Antibody Fv designs against a DUF1971 domain-containing protein

The binder covered a patch on a DUF1971 domain-containing protein from Sphingomonadales, made up of strands, neighbouring loops and a short helical turn. This surface mixed basic side chains with hydrophobic ones and exposed backbone.

Target sequence: MTANRFALPEAVTSYRRIGPFTSANLPGGLLREHRLKEGNWGRVEVKSGSIGFVWDDDGADKGGVAVVRARQTIIVPPTVPHHLQSLGEEFELEIEFLSEG

Starting Fv: VH: QVQLVESGGGVVKPGGSLRVSCVVSGFTDDDYEEHWVRQAPGKGLEWVSSIMTSTGNTNYAESVKGRFTISRDNAKNSLYLQMNSLRAEDTAVYYCARQNFLQLEDDDDEPWGQGTLVTVSS VL: QAVVTQPPSVSGAPGQRVIISCTGSGSNSDHGYIIHWYQQLPGTAPKLLIYGNNYRASGVPDRFSGSKSGTSASLAITGLQAEDEADYYCQSFGRNNTLVFGGGTKLTVL

The two are predicted to dock like this:
Amino acid sequence: MTANRFALPEAVTSYRRIGPFTSANLPGGLLREHRLKEGNWGRVEVKSGSIGFVWDDDGADKGGVAVVRARQTIIVPPTVPHHLQSLGEEFELEIEFLSEG
Amino acid sequence: QVQLVESGGGVVKPGGSLRVSCVVSGFTDDDYEEHWVRQAPGKGLEWVSSIMTSTGNTNYAESVKGRFTISRDNAKNSLYLQMNSLRAEDTAVYYCARQNFLQLEDDDDEPWGQGTLVTVSS
Amino acid sequence: QAVVTQPPSVSGAPGQRVIISCTGSGSNSDHGYIIHWYQQLPGTAPKLLIYGNNYRASGVPDRFSGSKSGTSASLAITGLQAEDEADYYCQSFGRNNTLVFGGGTKLTVL
């Protein structure tokens, strides 16, 4: 279940799409606690398999692992700490970046 | 701090080949896109090529496609641009630069090198 | 192909405000509405000033600001100082995540 904690604002514009990434080449920065620069939104789109998503801020969802499966997405707002987590299986995902403005 | 240093520039005849290099010093990471950007004398910046360090995926400007090859040696933490079939219009200072493609808050990871001059003349 | 166009030069006196424009044209890409700004001081490599149209890079003074309206973006520099004399480039994305730089604007501080 991957109910999105956040929704994209209507006024964001896509400016990059990166990937696809697999377990073999997923950037290490995504597996450590990180946050997006101010003004940047992310959309993680799982193409196959599944990956864990963890919110690291002090909200109600802290520490819980959301499983994001094929054809699901999760929206990442600016500055909110989070990280991806391996579930021990193969996956393929892409990331879309969107800017406010 | 991460530093980028280019080398390998020089004078080459039209139709010749040259390889320029960029040594990345400091922390090795797979969160970056590494770019070659060139600047002809008295002119503006022109993007040439990029490589994504995590996937190895490459991209090229149309003006160099088929003639230039970007590559990376992870053991030496070095970025290369192999330039073949060189033309007079390829004369420029070649900069290497890197950008964090994850858009993370640490923006000191977007440095440029000082450039290396490639002159294509007969 | 996406093209971004800048005036070749602008000038201002110390303490004044100057604006450098960057106007997009040509084929729109998925990413044609995002502008970054770079400063190139004489004899040096470029460095990032503004990303995502209006966000300052770390260490950039707040007298530098970016804005965008439609296909037109602007870099504003207030409280102009002698050390601001440089070339300024806007950069956008073209098709297939290619990068496109404007022709550059030389800022002269009088």

Nothing was measured in the lab: the structures were computed, and each effect was judged from the predicted interface. Binder residues carry H: (heavy chain) or L: (light chain), and unprefixed residues belong to the target. Numbering is sequential along each chain. Each design was made from, and compared with, the incumbent, the best design up to that point.

Design 1. With methionine in place of H:Asp31 and histidine in place of L:Asp30, predicted binding was unchanged. In CDR-H1, the aspartate had hydrogen-bonded to the Gly29 backbone, whereas methionine simply rested against it. L:His30 grazed Thr13 from a position that had made no lasting contact. Neither mutation was kept.

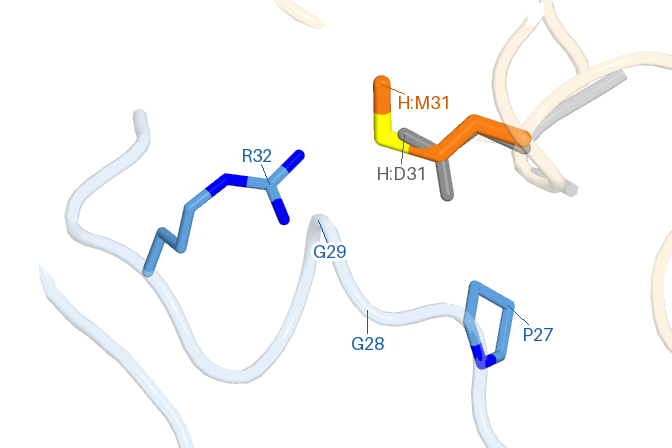
Methionine in place of H:Asp31 near Gly28, Gly29 and Arg32, with the old side chain gray, the new one orange and the target blue. Only one of the repeated predictions is pictured each time, with dashes for its possible hydrogen bonds; the text follows the consensus of the predictions, so the two can differ.

Design 2. Glutamate in place of H:Leu104 and leucine in place of L:Ile34 made no appreciable difference to the prediction. Glutamate lay against His34 as leucine had, suggesting that this CDR-H3 contact did not require a hydrophobic side chain. L:Leu34 preserved the contact with Tyr15. The incumbent stayed.

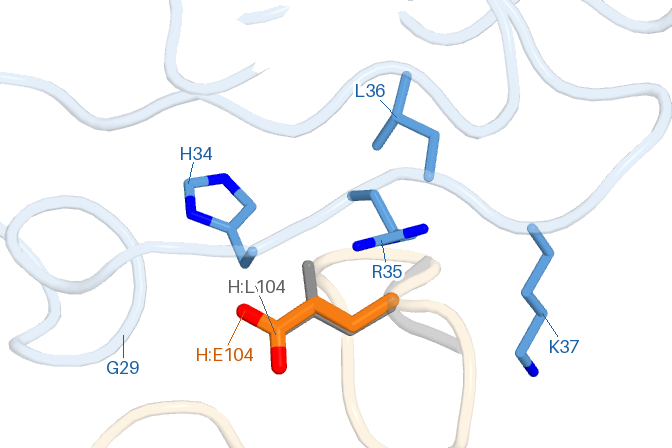
Glutamate in place of H:Leu104, beside His34, Arg35 and Leu36.

Design 3. Valine in place of H:Met52, with glutamine in place of H:Glu105, was neither favored nor disfavored by the calculation. The short valine no longer reached Ile18 or Phe21. Glutamine gave up the salt bridge to Arg35 but retained the packing and backbone hydrogen bond there. New contacts with Gly28, Lys37 and Gly101 may have compensated. Both mutations were dropped.

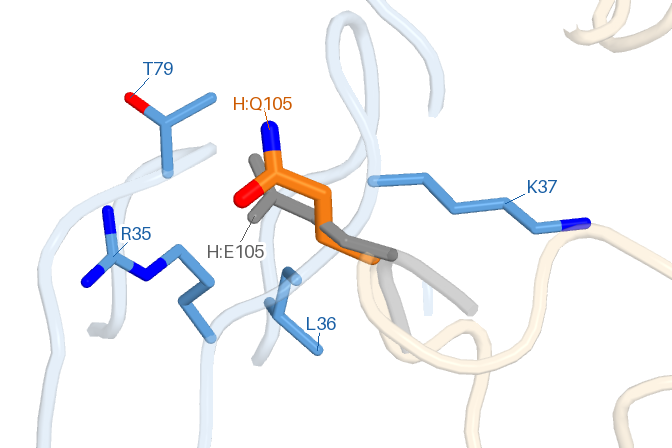
Glutamine in place of H:Glu105, with Arg35, Leu36 and Lys37.

Design 4. Tryptophan in place of H:Phe101, tyrosine in place of H:Glu105 and asparagine in place of L:His31 gave a predicted loss. Phenylalanine had sat against Ile18, Phe21 and Pro27, but tryptophan met Phe97 instead. Tyrosine only packed on Arg35, and asparagine skimmed the strand where histidine had contacted Tyr15 and Arg16. H:Gln103 also lost its backbone hydrogen bond to Lys37, suggesting a displaced CDR-H3. The starting design remained the incumbent.

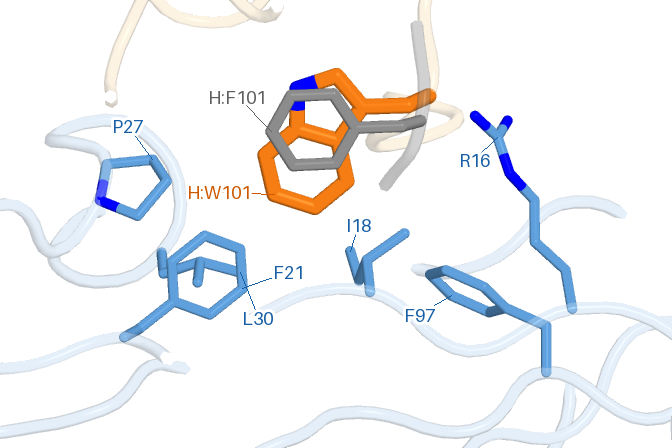
Tryptophan in place of H:Phe101, among Ile18, Phe21, Pro27 and Phe97.

Design 5. The variant with tryptophan in place of H:Phe101 and glutamine in place of H:Glu105 was a poorer predicted binder and was discarded. Tryptophan again left the Ile18 patch for Phe97, while glutamine lost Arg35 and merely brushed Lys37. Since that glutamine had been tolerated in design 3, the bulky indole was the likelier cause.

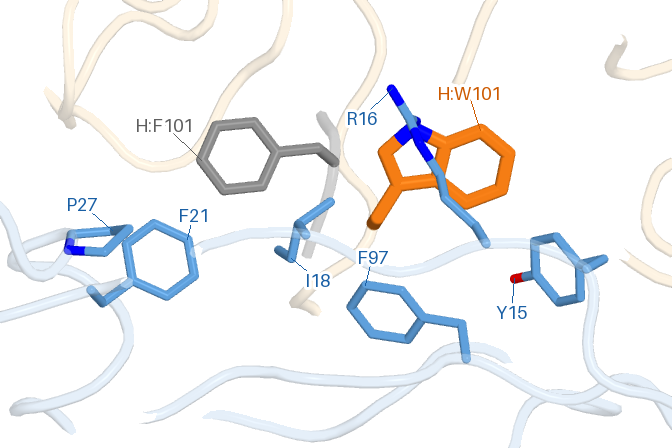
Tryptophan in place of H:Phe101, with Arg16, Ile18, Phe21 and Phe97.

Design 6. Tyrosine in place of H:Asp30 and valine in place of H:Gln103 were expected to hurt. Tyrosine traded the Pro27 contact and a hydrogen bond to the Gly28 backbone for packing on Gly29. Valine touched Leu36, without glutamine's contacts with Tyr15, Asn40 and Phe97 or its backbone bond to Lys37. Either lost hydrogen bond could have mattered, and the pair was rejected.

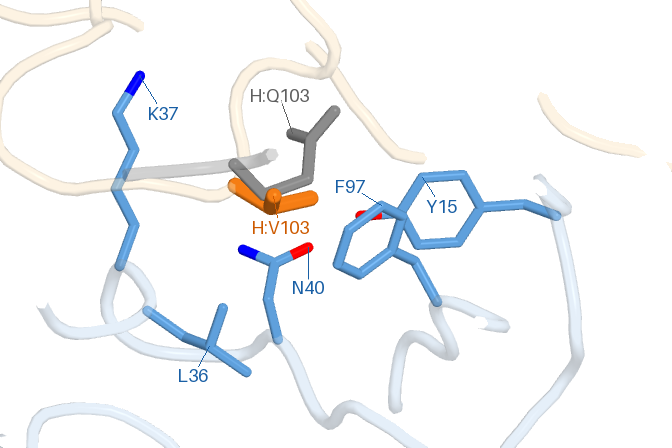
Valine in place of H:Gln103, near Tyr15, Leu36, Lys37 and Phe97.

Design 7. Leucine in place of H:Phe101 and valine in place of L:Ile34 gave a predicted gain. Leucine retained only Ile18 from phenylalanine's partners, while valine added Thr13 and Ser99 to the Tyr15 contact. H:Asp31 gained a hydrogen bond to the Gly28 backbone. Smaller side chains may have let the Fv settle closer, though neither was tested alone. This became the incumbent.

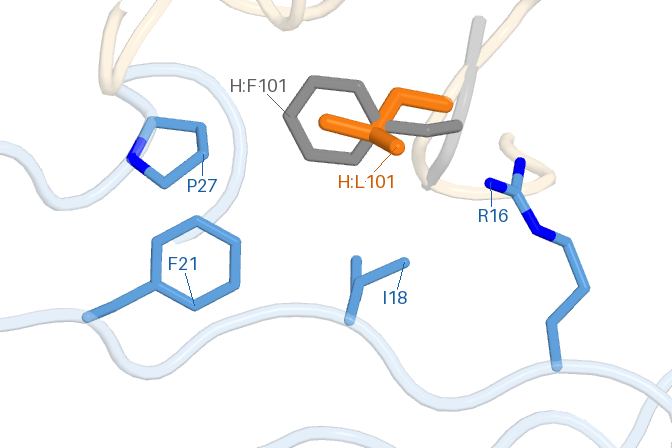
Leucine in place of H:Phe101, beside Ile18, Phe21 and Pro27.

Design 8. Predicted binding was reduced with glutamate in place of H:Asp31 and threonine in place of H:Ser54. Glutamate reproduced the bonds to Gly28, Gly29 and Arg32 and also touched Pro27, which threonine contacted as serine had. However, H:Asp30 lost Pro27 and Gly28, perhaps crowded out by the larger side chains. Design 7 stayed in place.

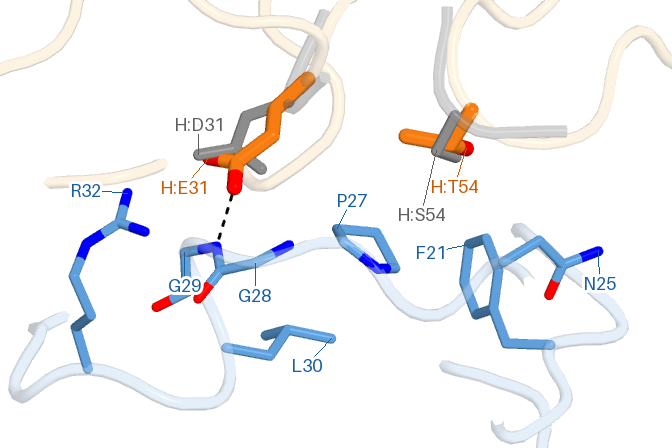
Glutamate in place of H:Asp31 and threonine in place of H:Ser54, around Pro27, Gly28, Gly29 and Arg32.

Design 9. Glutamate in place of H:Met52, serine in place of H:Thr55 and leucine in place of L:Phe93 were together disfavored by the calculation. Methionine and threonine had both covered Phe21; glutamate scarcely reached it, and serine held only Asn25. L:Leu93 still met Tyr15 and Arg16. Poorer cover of the Phe21 ring by CDR-H2 was a plausible cause. None was retained.

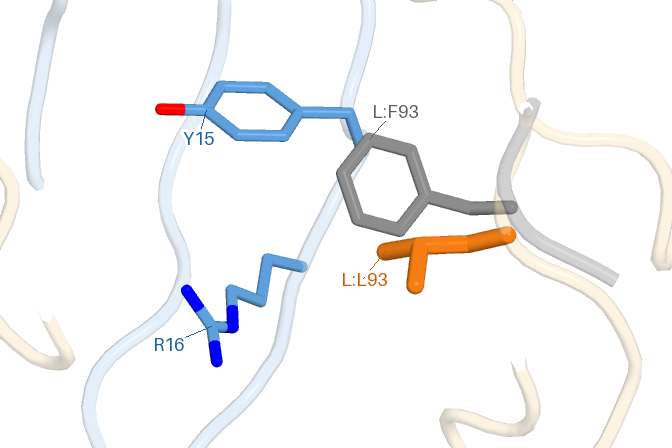
Leucine in place of L:Phe93, next to Tyr15 and Arg16.

Design 10. Proline in place of H:Glu33, serine in place of H:Leu101 and valine in place of H:Leu102 produced a large predicted loss. The complex could not be modelled with confidence, so its contacts were unknown. The replaced residues had supplied a salt bridge to Arg16 and hydrophobic contacts with Ile18, Pro27 and Leu30, probably too much to disturb at once. The incumbent stood.

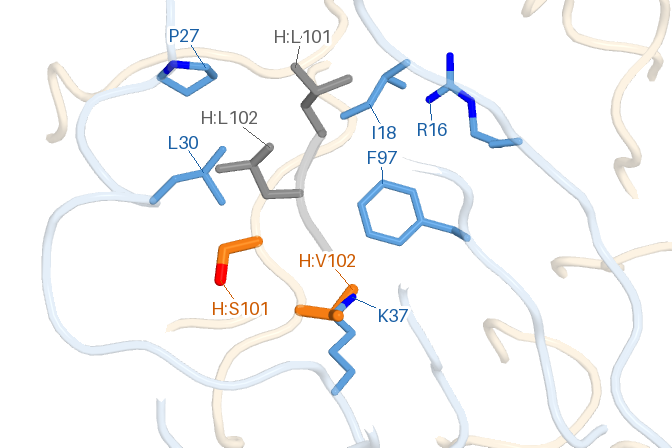
Serine in place of H:Leu101 and valine in place of H:Leu102, laid onto the incumbent's pose near Ile18, Pro27 and Leu30.

Design 11. With alanine in place of H:Ser54, proline in place of H:Gln103 and aspartate in place of L:Tyr55, the Fv was a better predicted binder. Alanine stayed on Pro27. Proline gave up a hydrogen bond to Tyr15 but kept Phe97 and the Lys37 backbone bond, added Leu36, and may have stiffened CDR-H3. In CDR-L2, aspartate exchanged contacts with Glu38, Gly39 and Glu100 for a salt bridge to Lys37. Their separate contributions were unresolved, and all three passed into the new incumbent.

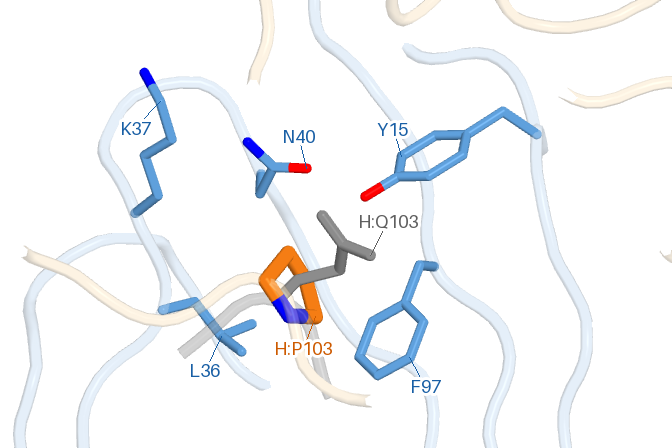
Proline in place of H:Gln103, with Leu36, Lys37 and Phe97.

Design 12. Methionine in place of H:Pro103 and tyrosine in place of L:His31 left predicted binding about level. Methionine packed against Tyr15, Lys37 and Asn40 rather than Leu36 and Phe97, and the backbone bond to Lys37 survived, so proline appeared replaceable. Tyrosine swapped a hydrogen bond to the Tyr15 backbone for contact with Ser14. Design 11 was kept.

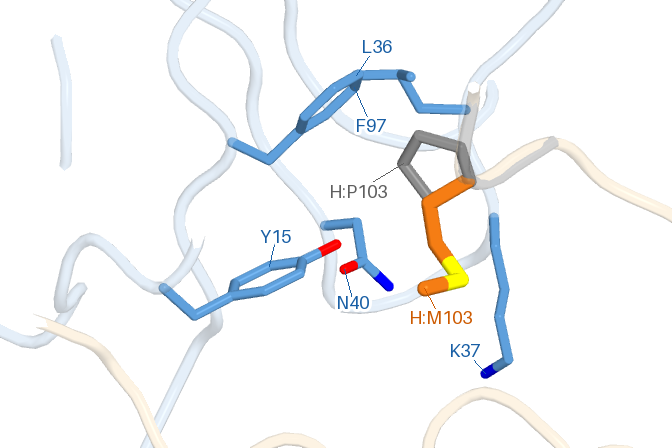
Methionine in place of H:Pro103, among Tyr15, Lys37, Asn40 and Phe97.

Design 13. The calculation was indifferent to aspartate in place of H:Glu33 and glutamine in place of L:Phe93. The shorter acid still paired with Arg16, and glutamine kept Arg16 while losing Tyr15. CDR-L2 also shed contacts with Lys37, at no evident cost. Neither mutation was adopted.

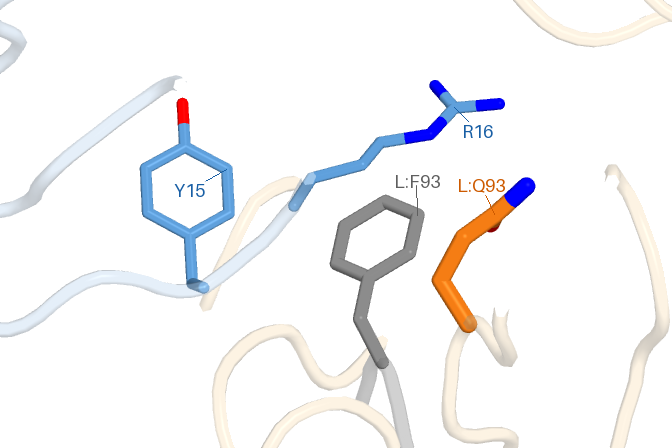
Glutamine in place of L:Phe93, beside Tyr15 and Arg16.

Design 14. Predicted binding was sharply reduced by glycine in place of H:Asp31, isoleucine in place of H:Leu101 and alanine in place of H:Pro103. Glycine could not replace the bonds to Gly28, Gly29 and Arg32. Isoleucine held Ile18 but lost Pro27 and the backbone hydrogen bond to Arg16. Alanine kept Lys37 and Phe97, exchanging Leu36 for Asn40. The damage could not be assigned to one mutation, and the incumbent was unchanged.

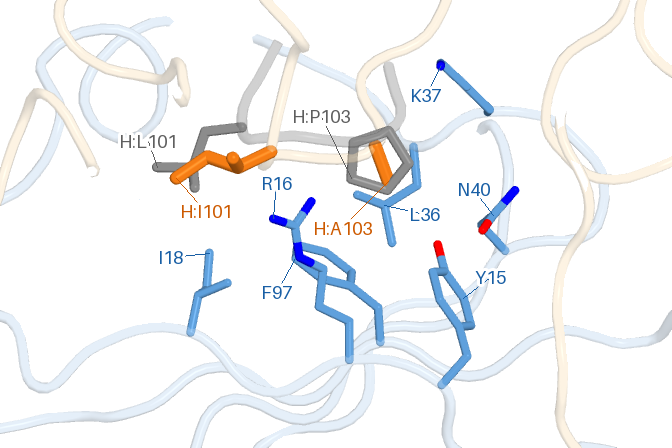
Isoleucine in place of H:Leu101 and alanine in place of H:Pro103, near Arg16, Ile18, Lys37 and Phe97.

Design 15. Methionine in place of H:Asp30 and leucine in place of H:Pro103 were expected to hurt badly. Methionine lost the hydrogen bond to Gly28, and neighbouring H:Asp31 lost its salt bridge to Arg32. Leucine moved from Leu36 and Phe97 to Tyr15 and Asn40, much like the methionine tolerated in design 12, which cast more suspicion on the CDR-H1 mutation. Both were discarded.

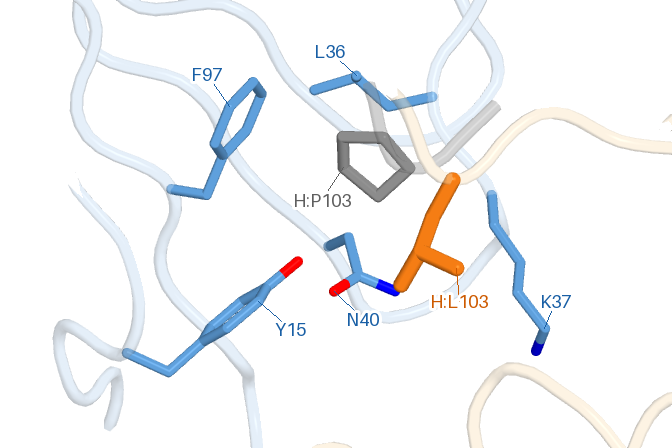
Leucine in place of H:Pro103, with Tyr15, Leu36, Asn40 and Phe97.

Design 16. Asparagine in place of H:Asp29 and arginine in place of H:Leu101 made a far poorer predicted binder. The neutral amide let go of Arg32, and H:Asp31 lost its bonds to Gly28, Gly29 and Arg32. Arginine kept Ile18 but lost Pro27 and the bond to Arg16. Both mutations made the binder more positive, which probably suited this basic surface poorly. Design 11 remained the incumbent.

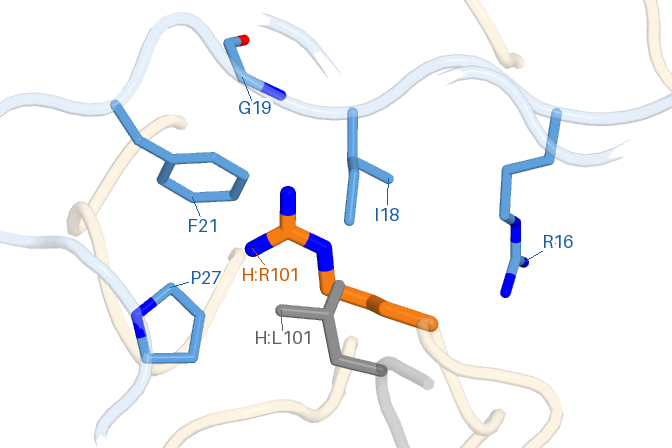
Arginine in place of H:Leu101, near Arg16, Ile18 and Pro27.

Design 17. Predicted binding was improved with glutamate in place of H:Met52 and proline in place of H:Glu105. Unlike in design 9, glutamate preserved the Phe21 contact and hydrogen-bonded to the Gly19 backbone, as did H:Asn57. Proline gave up the salt bridge and backbone bond to Arg35, packing against Arg35 and Lys37 instead. The new bonds and a stiffer CDR-H3 may both have contributed. The pair was carried forward.

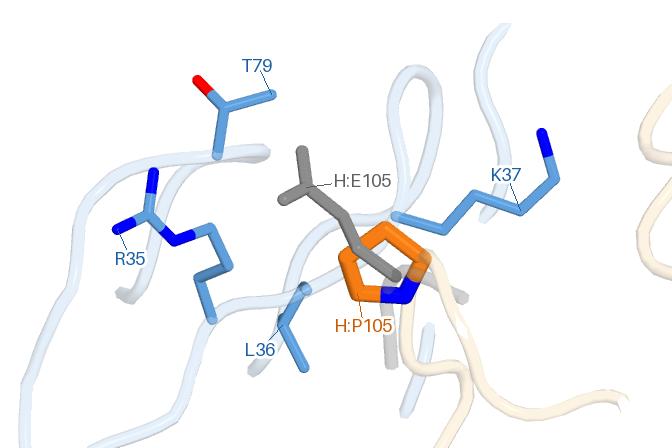
Proline in place of H:Glu105, beside Arg35, Leu36 and Lys37.

Design 18. Serine in place of H:Thr55 and alanine in place of L:His31 brought no predicted gain or loss. Serine touched Phe21 as threonine had, although H:Glu52 and H:Ala54 slipped off that ring. Alanine dropped the Tyr15 contact, while L:Tyr33 picked up Thr13. The histidine thus seemed dispensable here. Neither mutation was kept.

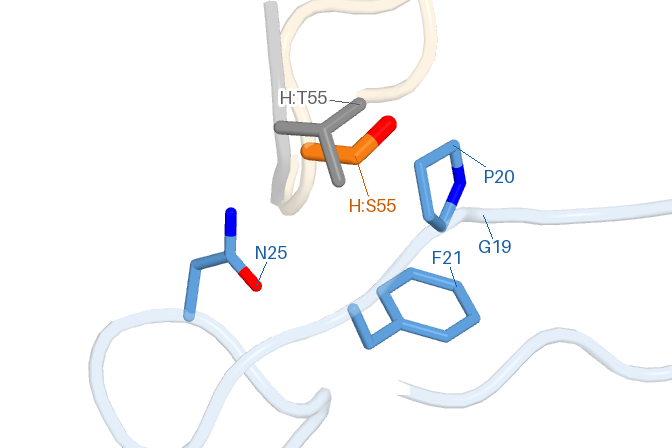
Serine in place of H:Thr55, near Gly19, Phe21 and Asn25.

Design 17 was the best overall, a far better predicted binder than the start, with a confidently modelled interface. It carried H:Glu52, H:Ala54, H:Leu101, H:Pro103, H:Pro105, L:Val34 and L:Asp55.

Final Fv: VH: QVQLVESGGGVVKPGGSLRVSCVVSGFTDDDYEEHWVRQAPGKGLEWVSSIETATGNTNYAESVKGRFTISRDNAKNSLYLQMNSLRAEDTAVYYCARQNLLPLPDDDDEPWGQGTLVTVSS VL: QAVVTQPPSVSGAPGQRVIISCTGSGSNSDHGYVIHWYQQLPGTAPKLLIYGNNDRASGVPDRFSGSKSGTSASLAITGLQAEDEADYYCQSFGRNNTLVFGGGTKLTVL

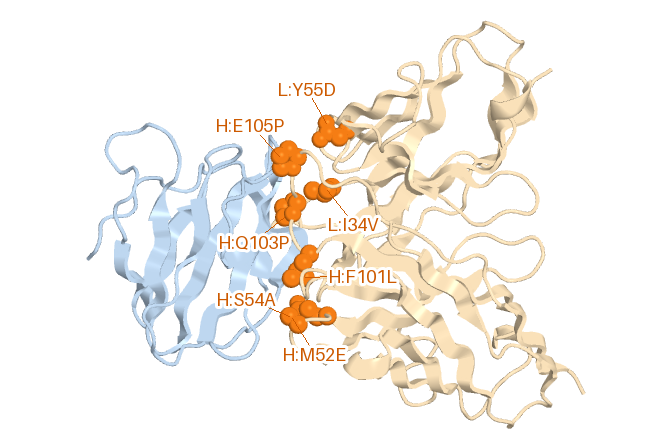
The final complex, with the target pale blue, the binder pale orange and side chains that differ from the start as orange spheres.

Although no mutation was tested alone, the predictions favored acidic residues facing the target's basic ones: H:Asp29 and H:Asp31 at Arg32, glutamate or aspartate at H:33 for Arg16, and L:Asp55 at Lys37. The salt bridge to Arg35 was expendable. Exposed target backbone suited polar partners, with H:Asp31 at Gly28 and Gly29, and H:Glu52 and H:Asn57 at Gly19.

In CDR-H3, the predictions favored leucines at H:101 and H:102 over Ile18, Phe21, Leu30 and Phe97, a backbone hydrogen bond from H:103 to Lys37, and prolines at H:103 and H:105. Compact side chains fitted at H:54 and L:34, while H:104 and L:31 accepted substitution. The changes to avoid, each seen only in combination, were tryptophan, arginine, serine or isoleucine at H:101, hydrophobic replacements for H:Asp30, and anything that detached the CDR-H1 aspartates from Arg32.